The target was cytochrome c oxidase subunit II from Methylococcaceae.

Target sequence: MKGRLLIASLLALLLETNASYAETASAADVPVISIKASRFLYQPNKIVLKKGQTVVLEIESLDRLHGFAIPELGVRAEATPGQKIRLSITPTKTGSFMFYCDIFCGSGHEEMAGAIIVES

Starting minibinder sequence: NPNEPEPGETPEQRAQKRERAGAIATNSIRLLKEEIAAGAIDLEEAREVLAAMIKVFERYGPEFQPRVDAMRALRRRVFGQ

Folding the sequences together gives this model.
Amino acid sequence: MKGRLLIASLLALLLETNASYAETASAADVPVISIKASRFLYQPNKIVLKKGQTVVLEIESLDRLHGFAIPELGVRAEATPGQKIRLSITPTKTGSFMFYCDIFCGSGHEEMAGAIIVES
Amino acid sequence: NPNEPEPGETPEQRAQKRERAGAIATNSIRLLKEEIAAGAIDLEEAREVLAAMIKVFERYGPEFQPRVDAMRALRRRVFGQ
């Protein structure tokens, strides 16, 4: 576990020039996309993937317990502060798939959402 | 108004939305209790979250009253309110 932390900070190189935040993936690893959760947002709140591309979503809370649910992909996790949760996904369909916090966290709760955009 | 159907909403869509809201309410009560007991949340923050939870879910009508009652009981037990 410890020896892999340096590799886990990789960014997906799917958004070529406009992303600009390229990160070298090791030959054995899949891209890692870091997502920060806080009241009442995810950063980033838009993630672009290619169909068939396996990535790891690494979710960390900055303030308190938050949910992370993507119902159309059958994905759900809980993020507590100080703990990084990793989810491996491989989207099989193109489209826009909403993710959101499914644990009530305050008056702005319904706005705490984002999208995974899957392109061909 | 979460207690009234939205224009164009089918009965099935409405039922699914309300079922999901019920699960969120129930899970959120349980998780907030756990956070308070573990000292994993600032108590003023917990009070604000609970107050907002009650305000949001009391608008869901009679079906949600047992959940709102549980929220109010938690508020009274922890904060005397």
């Amino acid at each position: 576990m410890k020896g892999r932390l340096l590799i886990a900070s990789l960014l997906a190189l799917l958004l070529e020039t406009n992303a600009s935040y390229a990160e070298t993936a090791s030959a054995a690893d899949v891209p890692v996309i870091s997502i920060k959760a806080s009241r009442f947002l995810y950063q980033p709140n838009k993630i672009v993937l290619k169909k068939g591309q396996t990535v790891v979503l690494e979710i960390e809370s900055l303030d308190r317990l938050h949910g992370f649910a993507i119902p159309e992909l059958g994905v759900r996790a809980e993020a507590t502060p100080g703990q990084k949760i990793r989810l491996s996904i491989t989207p099989t369909k193109t489209g826009s798939f909403m993710f959101y916090c499914d644990i009530f966290c305050g008056s702005g709760h319904e706005e705490m959402a984002g999208a995974i955009i899957v392109e061909s | 108004n979460p207690n009234e159907p939205e224009p164009g909403e089918t009965p099935e869509q409405r039922a699914q939305k309300r079922e999901r809201a019920g699960a969120i309410a129930t899970n959120s009560i349980r998780l907030l209790k756990e956070e308070i007991a573990a000292g994993a949340i600032d108590l003023e923050e917990a009070r604000e979250v609970l107050a907002a939870m009650i305000k949001v879910f009391e608008r869901y009508g009679p079906e949600f009253q047992p959940r709102v009652d549980a929220m109010r009981a938690l508020r009274r037990r922890v904060f005397g309110q």

The structures described here were computed, so every effect on binding is a prediction rather than a measurement.

The first variant carried E35A in helix 1 of the binder, where Glu35 formed a salt bridge with the target's Arg64 and rested against its Leu65. Computed binding went down. Alanine made no lasting contact, and the bridge between binder Glu45 and target Arg39 also disappeared, so lost charge pairing was the likely cost.

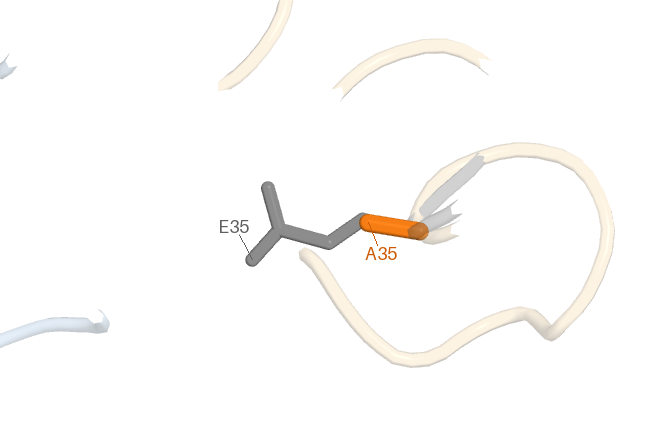
E35A, with the old binder laid onto the new pose, the old side chain gray and the new one orange; target residues, blue elsewhere, are too distant to be drawn. Only one of the repeated predictions is pictured each time, with dashes for its possible hydrogen bonds; only those that persist from model to model count as bonds in the text.

S28V replaced a helix 1 serine that lay against target Phe104 and hydrogen-bonded to its backbone. The variant was predicted to bind far more weakly than the start, and it could not be placed reliably on the target. Valine has no hydroxyl for that bond, and its branching close to the backbone may have fitted poorly.

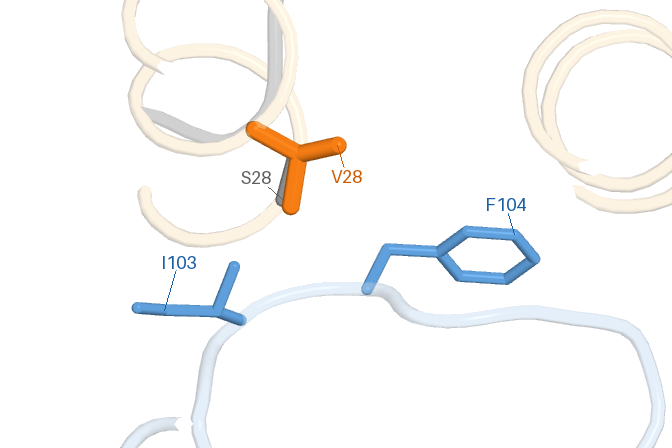
S28V laid onto the earlier design's pose, beside target Ile103 and Phe104.

In helix 2, M53K changed a methionine that packed against target Phe104. Computed binding fell sharply, and no dependable bound arrangement emerged. Burying a charged amine beside the aromatic ring was probably costly.

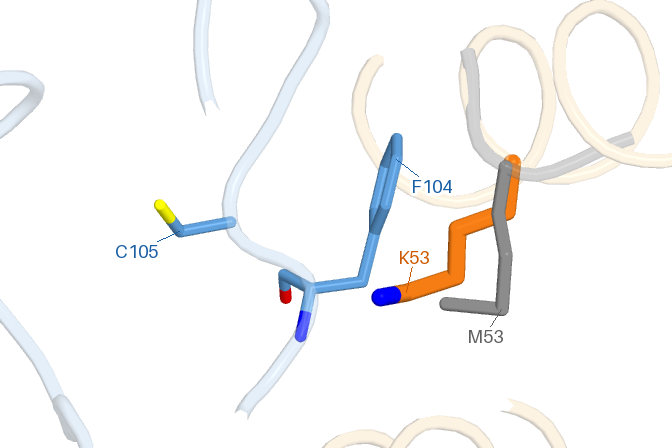
M53K laid onto the earlier design's pose, near target Phe104 and Cys105.

V49N altered a helix 2 valine that only grazed the target's Arg39, Arg64, Phe104 and Cys105. This variant was predicted to bind far more tightly and became the best design so far. Asn49 itself just brushed target Arg64 and Phe104, but binder Arg30 gained a salt bridge with target Glu78. Meanwhile, binder Glu35 lost its contacts and Ser28 kept only its hydrogen bond. The benefit may have come from a resettling of the interface, since the asparagine's own contacts did not explain it.

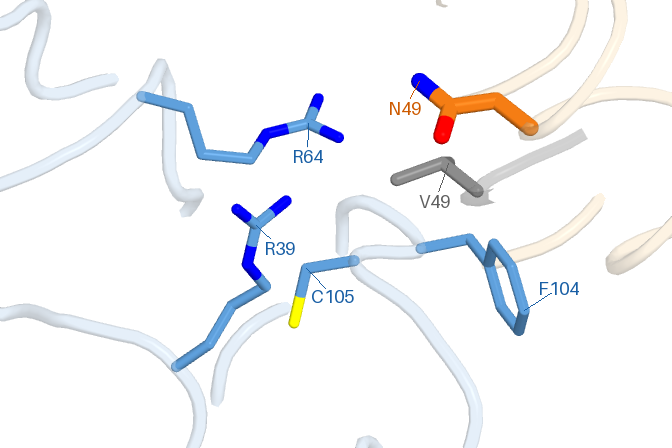
V49N with target Arg39, Arg64, Phe104 and Cys105.

With Asn49 carried forward, A52V enlarged a helix 2 alanine that sat against target Phe104. The result was predicted to bind worse and was set aside. Valine touched the same ring, leaving no clear reason for the decline.

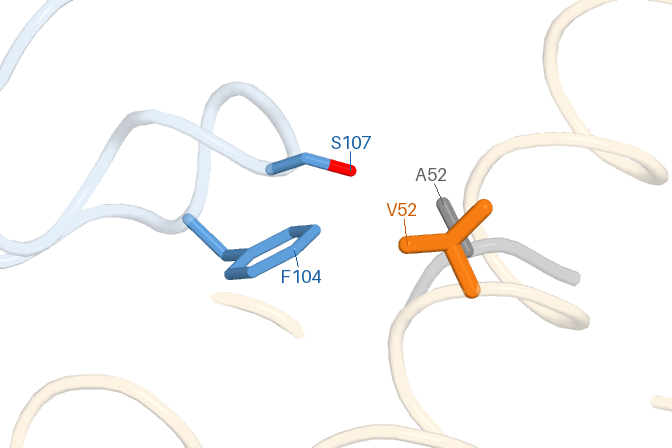
A52V beside target Phe104 and Ser107.

S28Y, L31V and N49V came together. Binder Ser28 had bonded to the backbone of target Phe104, Leu31 in helix 1 had packed against target Leu65 and Ile103, and Asn49 had skimmed target Arg64 and Phe104. Computed binding was about unchanged, and the changes were not kept. Val31 retained both partners, Tyr28 and Val49 met Phe104 only lightly, and binder Ile24 and Val56 stopped packing against it. Gains and losses may have cancelled, but in this combination neither Ser28 nor Asn49 was indispensable.

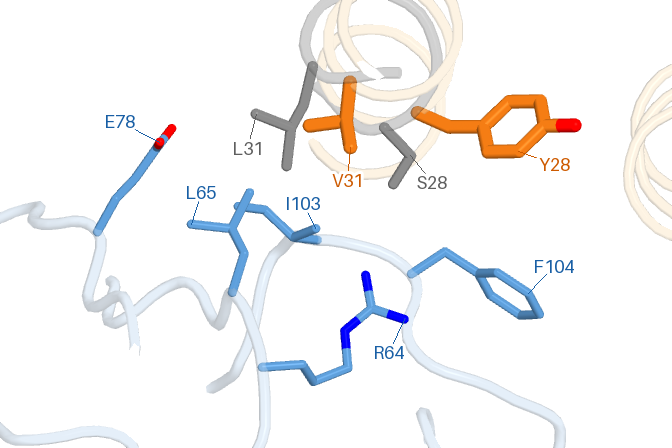
L31V and S28Y among target Arg64, Leu65, Glu78, Ile103 and Phe104.

R20I replaced a helix 1 arginine that lay along the target's Met98 and Tyr100. Predicted binding was far weaker, with no trustworthy placement of the binder. Arginine offers a long, flexible stem as well as a charge, and the shorter, branched isoleucine perhaps could not cover the same surface.

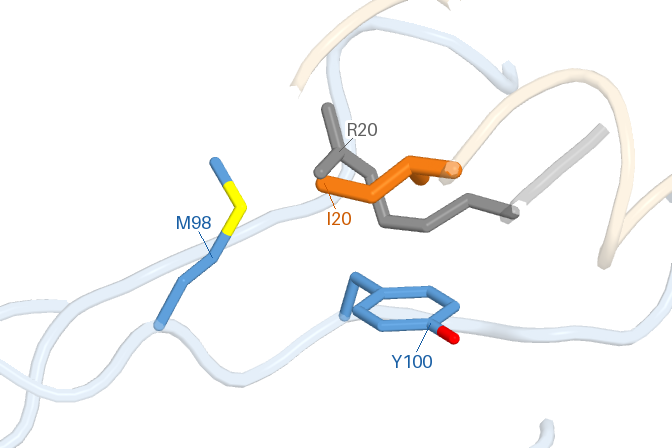
R20I with target Met98 and Tyr100.

The next variant combined I24L, S28D and M53L. Ile24 in helix 1 had nestled among target Tyr100, Asp102, Phe104 and His109, while binder Ser28 bonded to the backbone of Phe104 and Met53 packed against that residue. Computed binding went down steeply, and the bound position became uncertain. A new negative charge near target Asp102 or altered hydrophobic shapes could have been responsible, but the effects could not be separated.

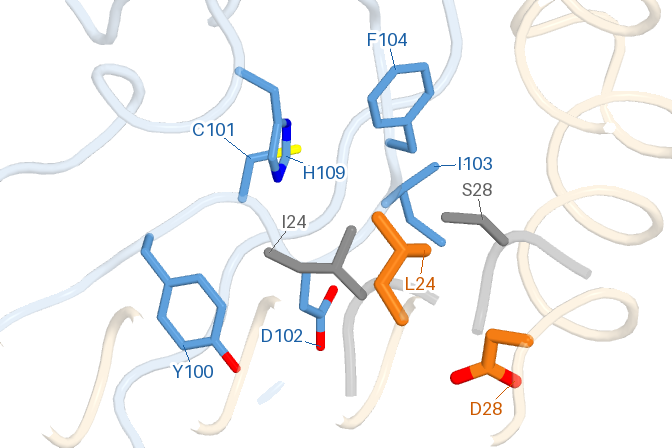
I24L and S28D laid onto the earlier design's pose, with target Tyr100 through Phe104 and His109.

I24Q changed only the isoleucine that contacted target Tyr100, Asp102, Phe104 and His109. It was predicted to bind far worse than the best design so far and gave no convincing complex. A polar amide probably suited this largely aromatic patch less well than a compact hydrocarbon.

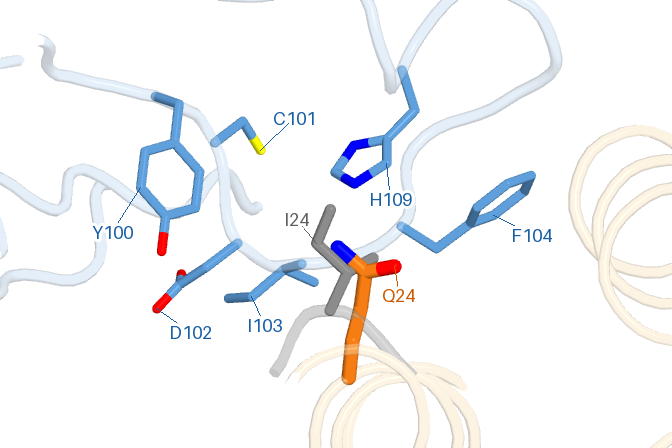
I24Q with target Tyr100 through Phe104 and His109.

R20A, A23Y and N27H all fell along helix 1. Arg20 had covered target Met98 and Tyr100, Ala23 had lightly touched target Tyr100 and Asp102, and Asn27 had hydrogen-bonded to both the backbone and side chain of that aspartate. Computed binding dropped greatly, leaving no reliable arrangement to inspect. Lost packing, added bulk and disturbed hydrogen bonds were all plausible causes.

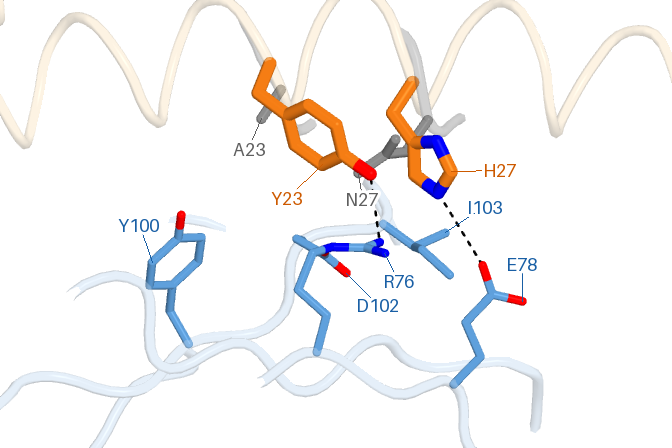
N27H and A23Y near target Arg76, Glu78, Tyr100, Asp102 and Ile103.

Another variant joined E4N, R20M and F57P. Binder Glu4, in a loop, had no regular partner, Arg20 lay on target Met98 and Tyr100, and Phe57 in helix 2 grazed target Phe104. The combination was predicted to bind more weakly. Met20 preserved the arginine's packing and Asn4 remained unengaged, but Pro57 made no stable contact and binder Val56 no longer packed against Phe104. Proline may have distorted helix 2, although it was not tested alone.

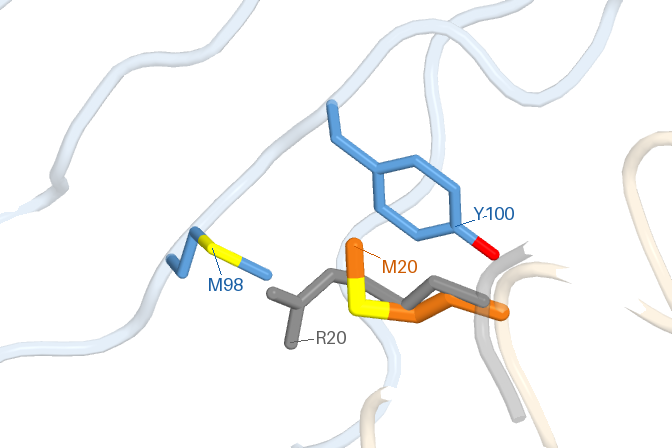
R20M beside target Met98 and Tyr100.

E12R and T26D in helix 1, with K55E in helix 2, changed residues that had no persistent contact with the target. Computed binding went up, making this the best design so far, and all three changes were carried forward. The new side chains also lacked steady partners, yet binder Glu45 gained a salt bridge with target Arg39. The redistributed charge may have helped indirectly, though no single change could take the credit.

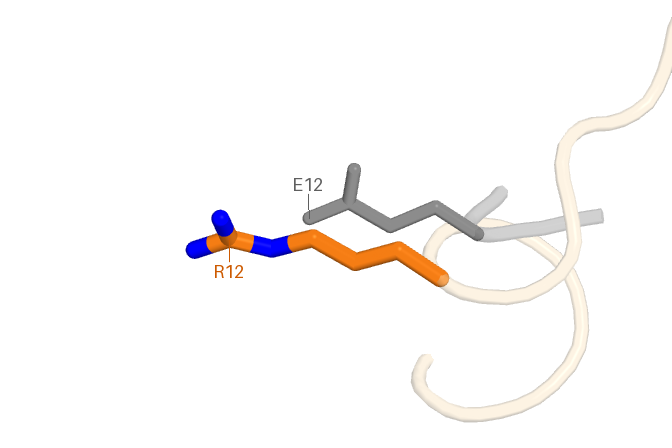
E12R, with no target residue close enough to be drawn.

A23Y was then made alone, at the helix 1 alanine that just reached target Tyr100 and Asp102. The variant was predicted to bind much more weakly. Tyr23 packed against Asp102, binder Phe57 settled against target Phe104, and binder Tyr60 hydrogen-bonded to target Glu110. However, binder Asn27 lost its bond to the Asp102 side chain, and binder Arg30 parted from target Glu78 and Arg76. The bulky ring apparently displaced polar interactions worth more than the contacts it added.

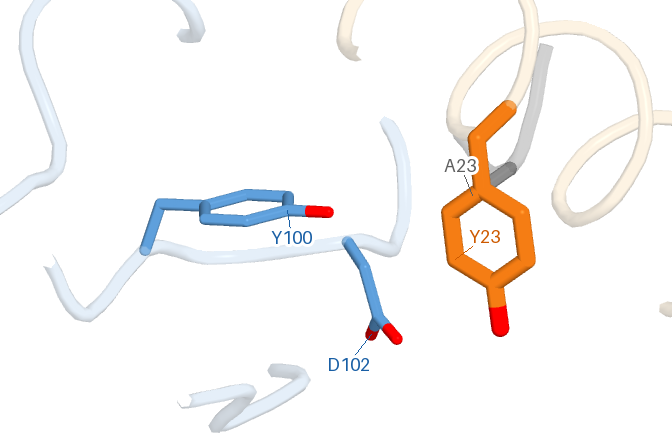
A23Y with target Tyr100 and Asp102.

R20K, I24L and M53A altered three packing residues. Arg20 had contacted target Met98 and Tyr100, Ile24 the patch of target Tyr100, Asp102, Phe104 and His109, and Met53 that same Phe104. Computed binding went far down. Lys20 kept Tyr100 and bonded to the backbone of target Glu110, Leu24 met target Asp102, Ile103 and His109, and Ala53 scarcely reached Phe104. The binder also lost its Ser28 hydrogen bond and the bridge from Glu45 to target Arg39. Together, the changes probably loosened the fit around Phe104.

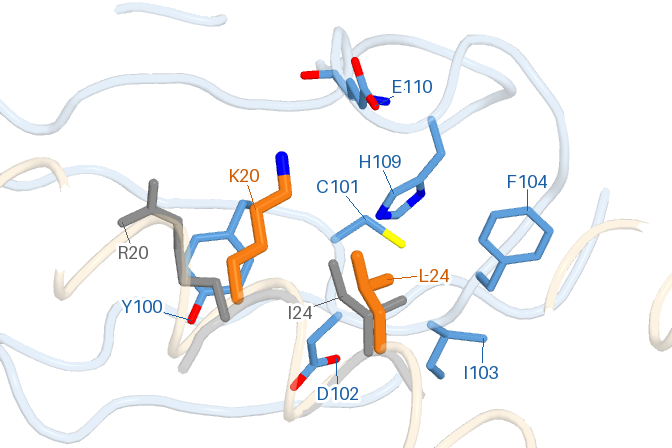
I24L and R20K with target Tyr100 through Phe104, His109 and Glu110.

E45R reversed the charge of a helix 2 glutamate that formed salt bridges with the target's Arg39 and Arg64. This variant was predicted to bind far worse. Arg45 made only glancing contact with Arg64, consistent with attraction having turned into repulsion at a positively charged patch.

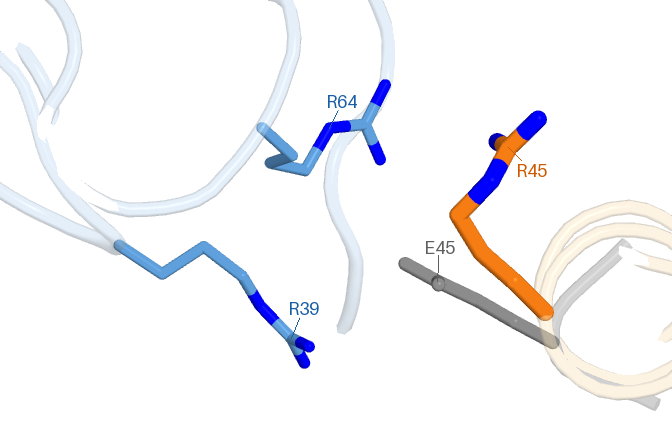
E45R near target Arg39 and Arg64.

R12E, R20P and A70E followed. Neither Arg12 in helix 1 nor Ala70 in helix 3 had a steady target partner, whereas Arg20 rested on target Met98 and Tyr100. Computed binding fell a long way. Both glutamates stayed unengaged and Pro20 kept only Tyr100, although binder Asn49 now packed against target Phe104. Proline's short reach and tendency to disrupt helices offered a likely explanation, but the charge changes could also have contributed.

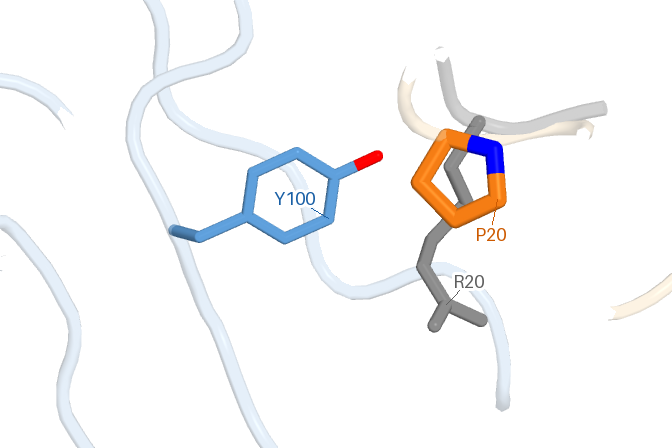
R20P beside target Tyr100, with the old binder laid onto the new pose.

R30I removed a helix 1 arginine that paired with target Glu78 while sitting close to the like charge of target Arg76. Much weaker binding was predicted. Ile30 found no lasting partner, and binder Glu45 lost its bridge to target Arg39, though binder Phe57 gained packing against target Phe104. The attraction to Glu78 had probably outweighed any repulsion from Arg76.

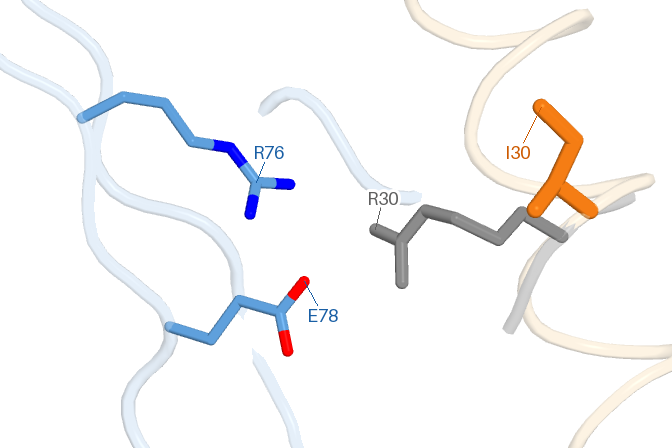
R30I with target Arg76 and Glu78.

A52V was tried again, now alongside Arg12, Asp26 and Glu55, at the helix 2 alanine that still lay against target Phe104. This time the variant was predicted to bind more tightly, and it was kept. Val52 retained that contact, and binder Asn49 also packed against Phe104. Since the same change had lowered computed binding earlier, its value seemed to depend on the rest of the binder, perhaps through a small shift in how helix 2 met the ring.

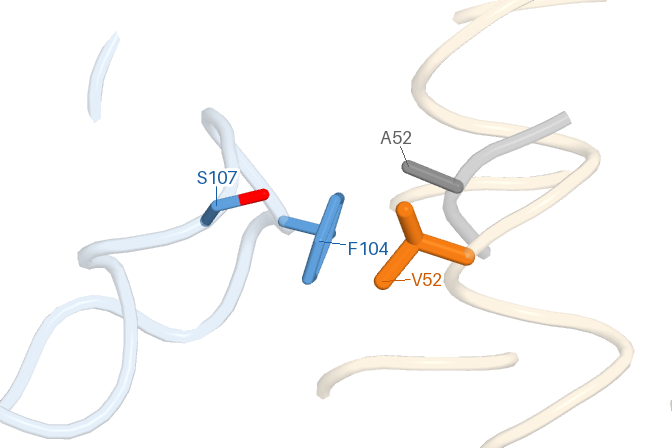
A52V with target Phe104 and Ser107.

That variant was the best overall. It carried E12R, T26D, V49N, A52V and K55E, had a confidently modeled interface, and was predicted to bind far better than the start.

Final sequence: NPNEPEPGETPRQRAQKRERAGAIADNSIRLLKEEIAAGAIDLEEARENLAVMIEVFERYGPEFQPRVDAMRALRRRVFGQ

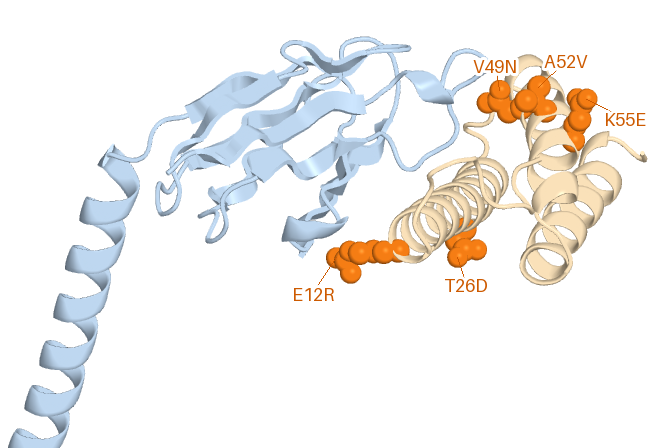
The final complex, with the target pale blue, the binder pale orange and side chains that differ from the start as orange spheres.

Against this target, the predictions favored a close hydrophobic fit around its Phe104 loop, flanked by complementary charges. On binder helix 1, that meant a long, flexible side chain such as Arg20 over target Met98 and Tyr100, Ile24 in the aromatic patch, and an aliphatic residue at position 31 against target Leu65 and Ile103. Binder Asn27 and Ser28 supplied hydrogen bonds to the loop, although tyrosine at 28 was tolerated in one combination. On helix 2, Met53 and Asn49 met Phe104, joined by Val52, which helped only after the changes at 12, 26 and 55. At the edges, the predictions favored positive Arg30 opposite target Glu78 and negative Glu45 opposite target Arg39 and Arg64.

They disfavored short or branched residues at binder position 20, bulk at 23, a polar side chain at 24, valine at 28, a charge at 53, and loss of the salt bridges at 30 and 45. Proline in either contacting helix also looked unfavorable, though it appeared only alongside other changes.